User: How can a nanobody cover a protein surface where greasy and aromatic side chains lie beside polar ones, which need new partners if they are taken out of water? The target is a thioredoxin-like fold domain-containing protein from Kaistella carnis, possibly just one domain of it.

Target sequence: MSCKIILKNAAISALIFGSSWCSACPEELLQISGLYSKWKEQGVEVVFVSLDTDAEVFKNFVERFPFVSISDYKKWESSAVKNYHIFETPTIFFAG

Starting nanobody: EVQLVESGGGLVQAGGSLRLSCVASGITEPPLLGAWYRQPPGNERDWVATILLHSTDYADSVKGRFTVSRDNAKNTLYLQMNSLEPEDTATYYCWDADNNIWGQGTLVTVSS

Predicted complex (target, then binder):
Amino acid sequence: MSCKIILKNAAISALIFGSSWCSACPEELLQISGLYSKWKEQGVEVVFVSLDTDAEVFKNFVERFPFVSISDYKKWESSAVKNYHIFETPTIFFAG
Amino acid sequence: EVQLVESGGGLVQAGGSLRLSCVASGITEPPLLGAWYRQPPGNERDWVATILLHSTDYADSVKGRFTVSRDNAKNTLYLQMNSLEPEDTATYYCWDADNNIWGQGTLVTVSS
């Protein structure tokens, strides 16, 4: 269960789905990057889940983000993507 | 100088509705990450709802009854509370995570 298993943790975290090819994602992830240290001090964690399928593209895209970034490189065929109907990014989930 | 002020609380009968507002002053943009918490009398503060960008999440006890939203033009976070129950009685606080500030709270009392 690649992208979906992150939702069950007891810690406060935001799970953000997106990609390097999503037109809005670079700007929105940069906004979050600028605020992340303040949020983290208050117990908020962010994990970015990329829909990128190329490892080099993924690595270059997320290199400057201060939060954890992951990809299973399986694109739109994951169960989480289908269940959430991810046609708009970012999509954010919280664990509390 | 940034200050949050909650309003909209009061006494309401079970089954009723209230809309809480959280208005920020001293800033020009609403927070990217905001939340509502509540503290029932004699109890600890509980998380109620969160909004980050366009995404929202809710505590199980309020899911389907409460809706958090943001009005960017008014620098306001809202909490719409429907189908209120006596167990919803609490002081409600808004939280601006971007600036790490809390409002002073607004009391909601739900009578049966």

Advisor: It has to match both shape and chemistry. The target's helical residues I32, L35 and W39 and strand residues V44, I92 and F94 offer a hydrophobic surface, while its E28 and Q42 offer polar groups. All the structures and outcomes here come from computation, and none has been measured in an experiment. Each trial alters the best design so far, called the baseline.

User: Might the N99Y/N100D variant be expected to bind the target more poorly?

Advisor: Yes, much poorer binding is expected. Binder N99 in CDR3 has no steady partner, while N100 rests against target Q42. The variant has no reliable modelled pose, so the effects of the added ring and the new charge cannot be traced. The starting design remains the baseline.

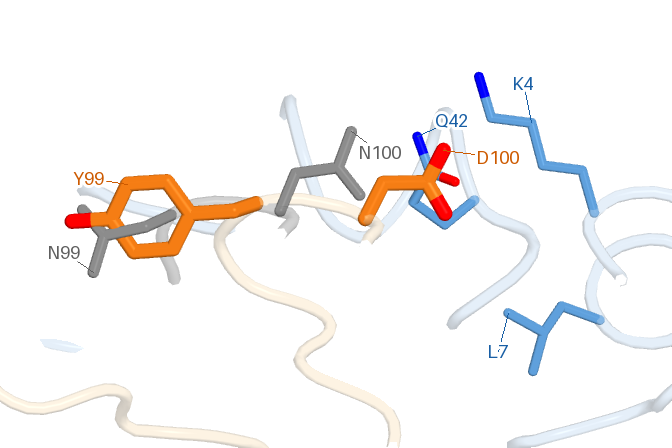
N99Y/N100D near target K4, L7 and Q42, with old side chains in gray, new ones in orange and target residues in blue. Dashes in these pictures mark polar contacts in a single prediction; some don't hold up in repeat predictions, and the text doesn't count them.

User: Choose one label for L33M/L52V: beneficial, detrimental, or neutral.

Advisor: Detrimental, by prediction. Binder L33 in CDR1 lies against target W39 and V44, and binder L52 in CDR2 meets target W39, I92 and F94. A flexible methionine and a shorter valine may fit this surface less well, but the variant cannot be placed with confidence. Both leucines stay.

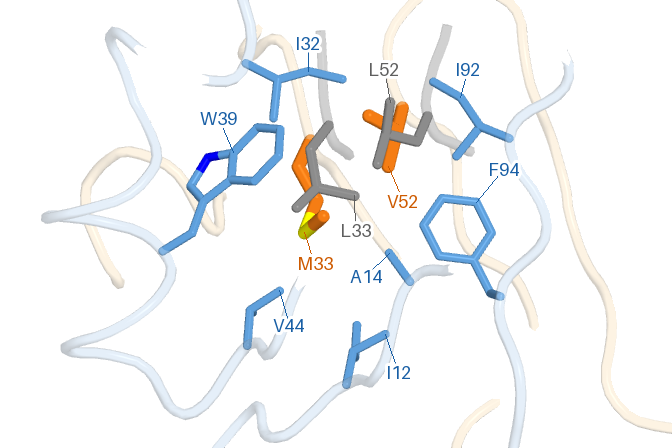
L33M/L52V with target I32, W39, V44, I92 and F94.

User: Up, down, or flat: how does L32I/S55G affect binding?

Advisor: Down, and steeply, in the prediction. Binder L32 covers target Q31, I32, L35 and W39, while binder S55 touches target I92 and hydrogen-bonds to its backbone. Isoleucine branches differently and glycine removes the hydroxyl, but no dependable pose emerges, and neither change can be blamed alone. The baseline stands.

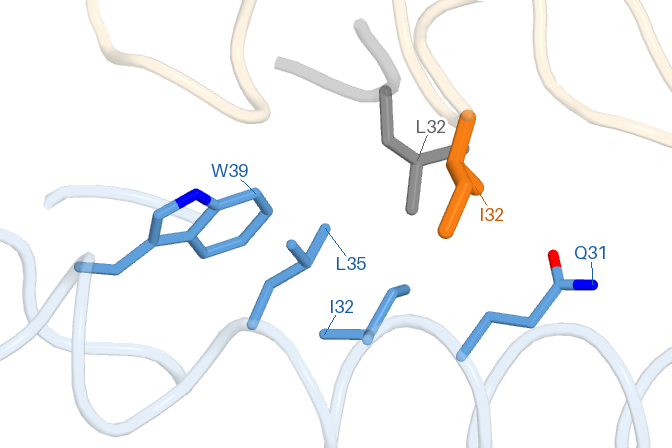
L32I beside target Q31, I32, L35 and W39.

User: L53F/D98N: good idea or bad idea for binding?

Advisor: Bad idea; predicted binding drops sharply. Binder L53 contacts target E28, I32 and I92, and binder D98 leans on target L35 while hydrogen-bonding to W39. Extra bulk at 53 or the lost charge at 98 could matter, though the variant's placement is too uncertain to tell. Neither is kept.

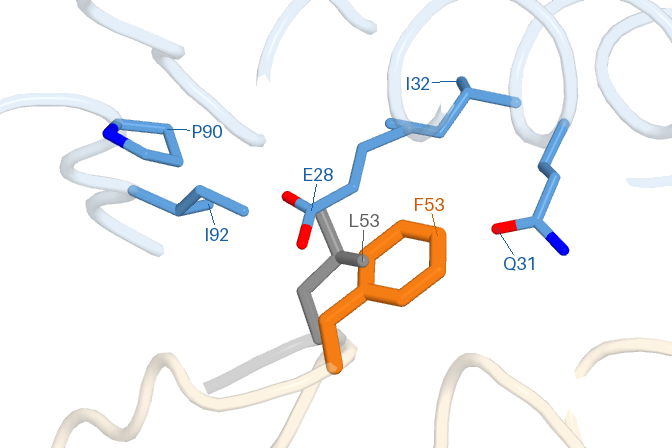
L53F among target E28, Q31, I32, P90 and I92.

User: Is the W95Q variant a stronger binder?

Advisor: No, it is predicted to be far weaker. Binder W95 in CDR3 both presses against target Q42 and hydrogen-bonds to it. Glutamine can form hydrogen bonds too, yet it yields no trustworthy pose, suggesting that the broad indole ring matters here. W95 stays.

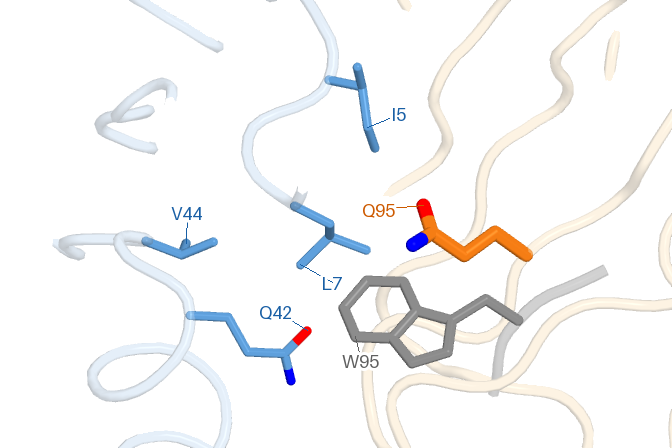
W95Q with target I5, L7, Q42 and V44.

User: Might T56F be expected to weaken binding?

Advisor: No; predicted binding is similar. Binder T56 has no lasting contact with the target, and phenylalanine only grazes target F94. A hydrophobic ring presumably earns little when so little of it meets the target. The baseline keeps threonine.

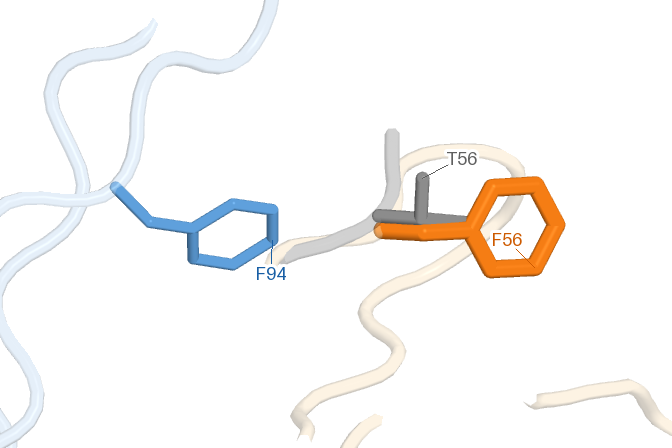
T56F near target F94.

User: Which label fits L52I/D57G: beneficial, detrimental, or neutral?

Advisor: Beneficial, as computed. Binder I52 keeps leucine's contacts with target W39, I92 and F94 and adds target I32. Binder D57 lies against target F94, which glycine hardly reaches. Meanwhile, the binder's framework residue W47 gains target F94, A95 and G96, although binder L53 loses target I92. Removing a carboxylate from this greasy surface may let the framework settle closer, but the two changes are not separated. Both enter the baseline.

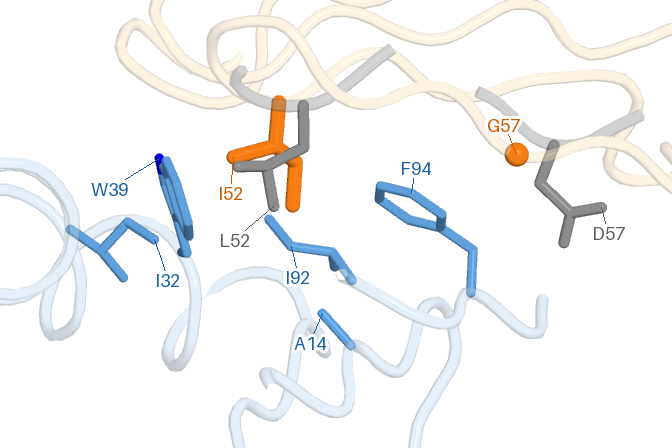
L52I/D57G with target A14, I32, W39, I92 and F94.

User: Does S55F send binding up, down, or leave it flat?

Advisor: Up, according to the prediction. In this baseline, binder S55 touches target I92 and F94. Phenylalanine retains both and extends to target E28, P90 and T91, so the gain probably comes from covering more of the strand and its surroundings. F55 is carried forward.

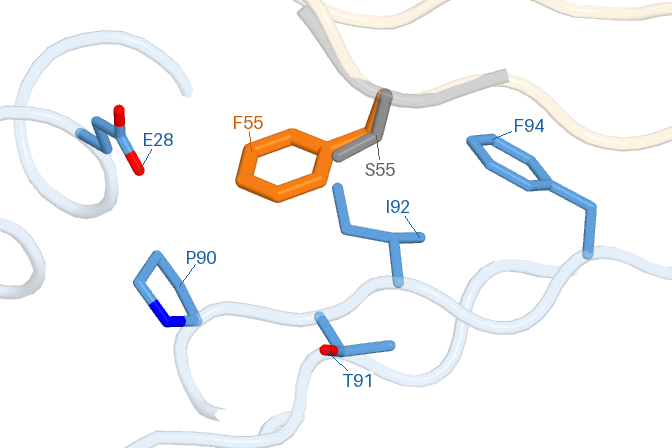
S55F against target E28, P90, T91, I92 and F94.

User: Is L32R/L33A/I52L a good or bad idea for binding?

Advisor: A bad one; modelled binding falls. Binder R32 retains target L35 but gives up leucine's contacts with target Q31, I32 and W39. Binder A33 keeps target W39 but misses V44, and binder L52 loses target I92. Elsewhere, contacts with target I12, E28 and T91 disappear. Thinner hydrophobic coverage is a likely cause, and the baseline is unchanged.

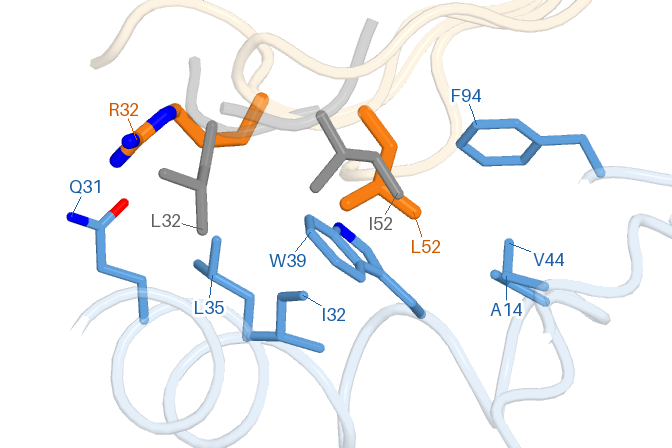
L32R and I52L with target Q31, I32, L35, W39 and F94.

User: Does L32S/D98Y/N100Y make a stronger binder?

Advisor: No, a far weaker one is predicted. Serine removes most of the binder L32 side chain that covers the target helix. The tyrosines replace binder D98 and N100, which now hydrogen-bond to target W39 and Q42, respectively. With no convincing pose for the variant, the cost cannot be apportioned. None is adopted.

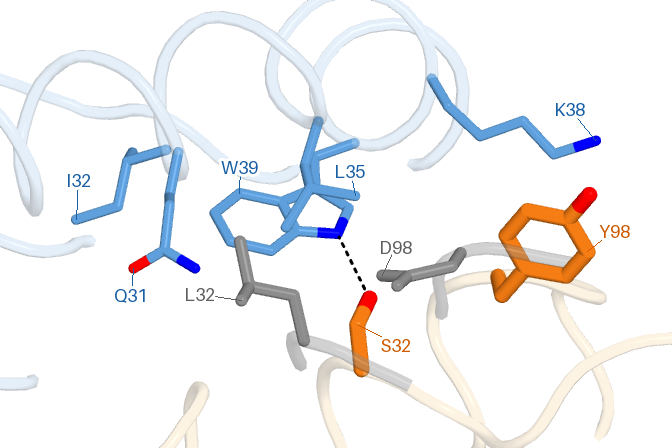
L32S and D98Y beside target Q31, I32, L35, K38 and W39.

User: Should poorer binding be expected from L32Y/G57E/N100Q?

Advisor: Yes, the expected loss is large. The binder gains a bulky ring where L32 meets the target helix, a carboxylate near target F94, and a longer amide where N100 bonds to target Q42. Any of these might disturb the fit, but the modelled complex is too uncertain to show which. The baseline holds.

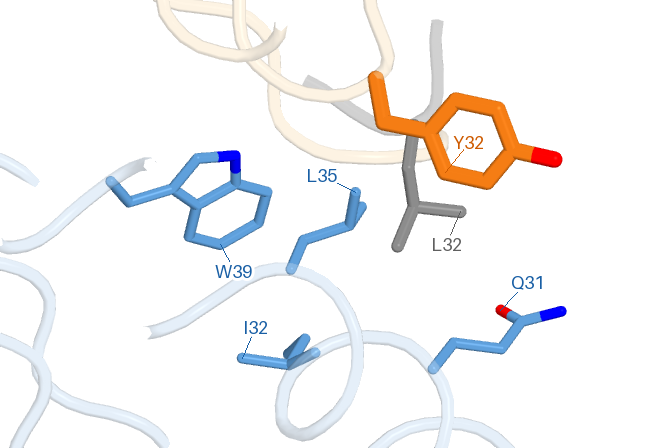
L32Y with target Q31, I32, L35 and W39.

User: Beneficial, detrimental, or neutral: which describes L32V/F55H/T56F?

Advisor: Beneficial, in the prediction. Binder H55 keeps phenylalanine's contacts with target P90, I92 and F94, loses T91, and now hydrogen-bonds to target E28. Binder V32 holds target L35 and W39 but no longer Q31 or I32, and binder F56, like threonine, just brushes target F94. Histidine plausibly suits this border by offering both a ring and a polar partner, though its share is not isolated. All three join the baseline.

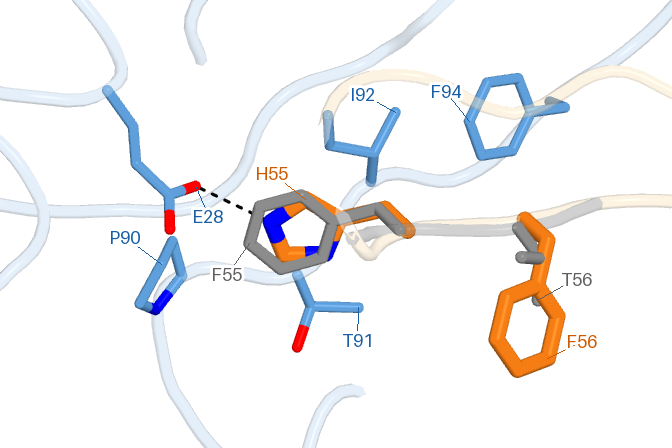
F55H and T56F near target E28, P90, T91, I92 and F94.

User: Up, down, or flat for binding with D98W?

Advisor: Down, as modelled. Binder W98 still touches target L35 and adds K38, but aspartate's hydrogen bond to target W39 is gone. Tryptophan's side chain cannot accept that bond, and its extra surface apparently fails to compensate. D98 stays.

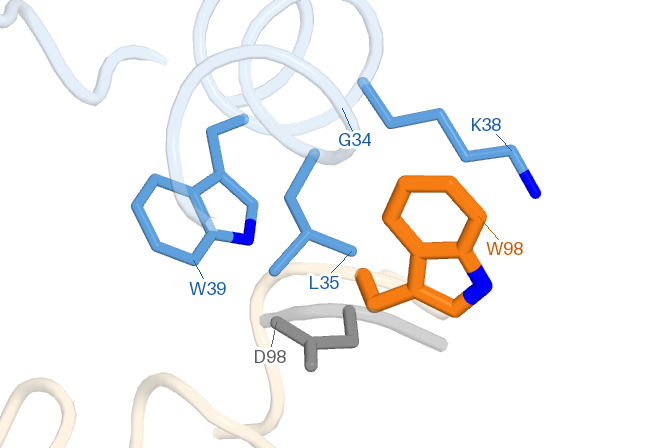
D98W beside target G34, L35, K38 and W39.

User: What about T50S/I52F/G57L, good idea or bad?

Advisor: Bad; computed binding drops a long way. Binder T50 touches target I12 and F94, whereas serine keeps only F94. Binder F52 has the same partners as isoleucine, and binder L57 reaches target I92 and F94. Despite some new contacts elsewhere, binder L33 loses target V44 and binder W47 loses target A95 and G96. The added bulk may shift how the nanobody sits. The baseline is retained.

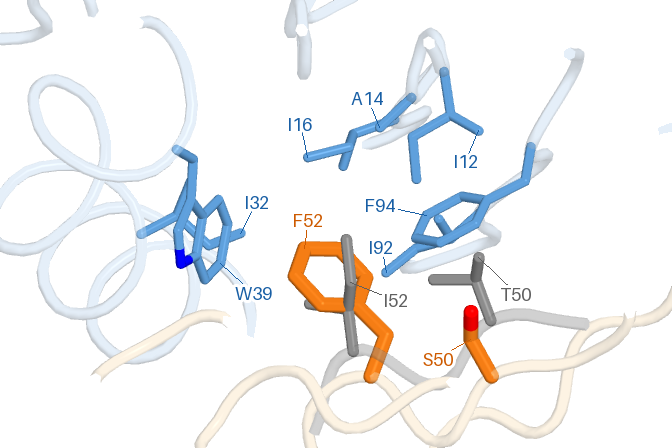
T50S and I52F with target I12, I32, W39, I92 and F94.

User: Is V32T/I52Y/D98N a stronger binder?

Advisor: No, it is predicted to bind much more weakly. Binder T32 loses valine's contact with target W39 and scarcely meets L35. Binder Y52 keeps the same partners but brings a hydroxyl to a hydrophobic patch. Binder N98 preserves the bond to target W39 while losing L35, and binder L33 and L53 lose target V44 and E28, respectively. Looser packing may explain the decline, and nothing is carried forward.

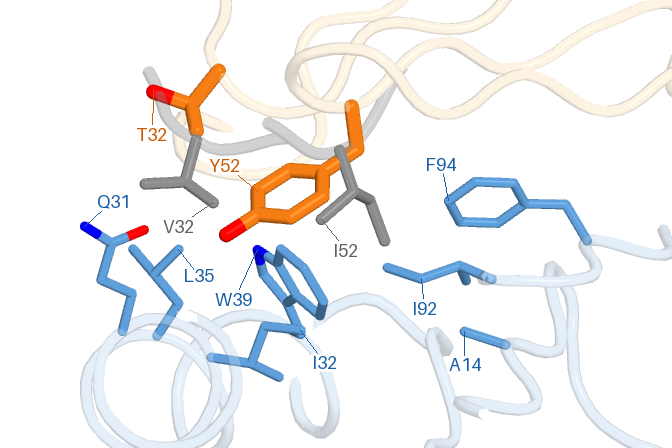
V32T and I52Y among target I32, L35, W39, I92 and F94.

User: Might L33F/G57W bind more poorly?

Advisor: Yes, far poorer binding is expected. Binder L33 fits against target W39 and V44, while binder G57 only skims target F94. Large rings could crowd either spot, although there is no credible pose to confirm it. The baseline remains.

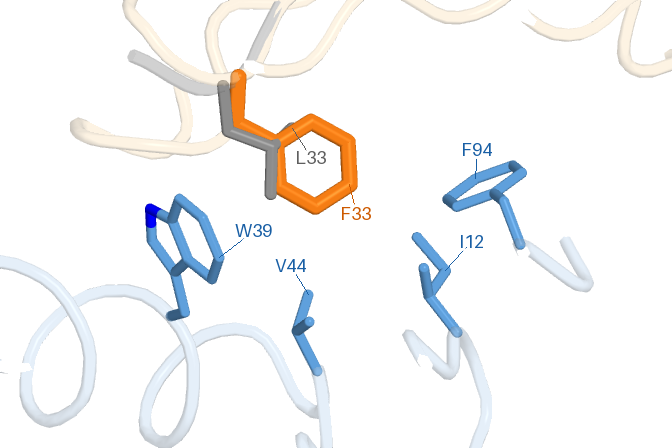
L33F with target I12, W39, V44 and F94.

User: Pick a label for I52L/G57Y/D98Y: beneficial, detrimental, or neutral.

Advisor: Strongly detrimental, by prediction. The changes reshape binder residue 52 amid target I32, W39, I92 and F94, put a ring in place of binder G57, and remove the aspartate that bonds to target W39. The variant's position is unresolved, so new contacts cannot explain the result. All three are dropped.

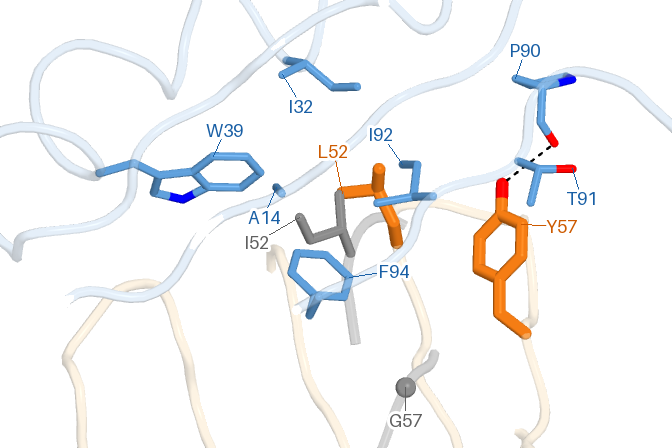
I52L and G57Y near target I32, W39, P90, I92 and F94.

User: With G57L, is binding up, down, or flat?

Advisor: Down by a large margin, as computed. Where glycine hardly meets target F94, binder L57 contacts target I92, F93 and F94, and binder L33, L53 and H55 also gain contacts. However, the binder's framework loses ground: Y37 and W47 both leave target I12, and W47 also leaves target A95. Bulk at 57 seems to buy local contact at the expense of the overall fit. G57 stays.

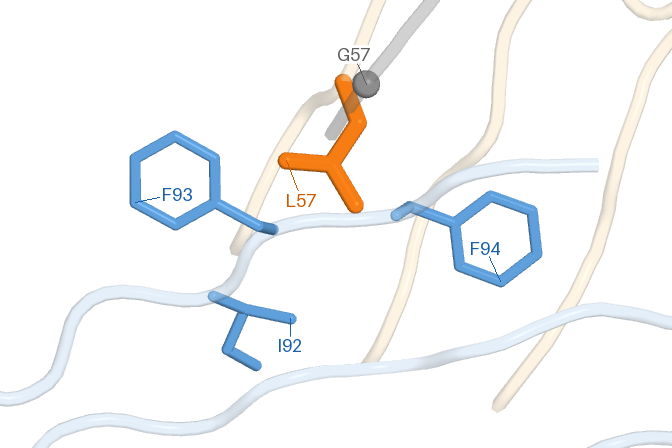
G57L against target I92, F93 and F94.

User: Which design comes out best overall?

Advisor: The one carrying L32V/L52I/S55H/T56F/D57G. It is predicted to bind far better than the starting nanobody, and its interface is modelled with confidence.

Final sequence: EVQLVESGGGLVQAGGSLRLSCVASGITEPPVLGAWYRQPPGNERDWVATIILHHFGYADSVKGRFTVSRDNAKNTLYLQMNSLEPEDTATYYCWDADNNIWGQGTLVTVSS

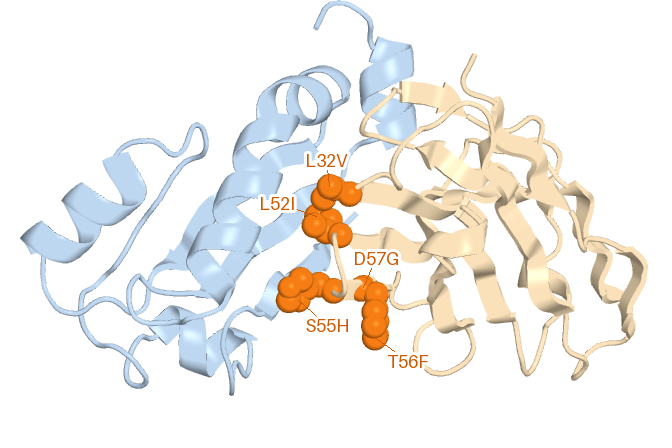
The whole final complex, with the target in pale blue, the binder in pale orange and side chains that differ from the start as orange spheres.

User: What does this target want from a binder?

Advisor: The predictions favor a compact aliphatic centre, with binder I52 among target I32, W39, I92 and F94, and binder V32 and L33 around target W39. Binder Y37, W47 and T50 extend the coverage to target I12, and the large ring of binder W95 spans target A10, I12, Q42 and V44.

Around that centre, they favor hydrogen-bonding side chains: binder H54 and H55 for target E28, binder D98 for target W39, and binder N100 for target Q42. A ring suits binder position 55, glycine suits 57, and 56 accepts either threonine or phenylalanine.

The clearest things to avoid in the binder are glutamine at 95, tryptophan at 98 and leucine at 57, each of which lowers predicted binding on its own. Polar residues at 32 and aromatic ones at 52 also look unfavorable, though they appear only alongside other changes.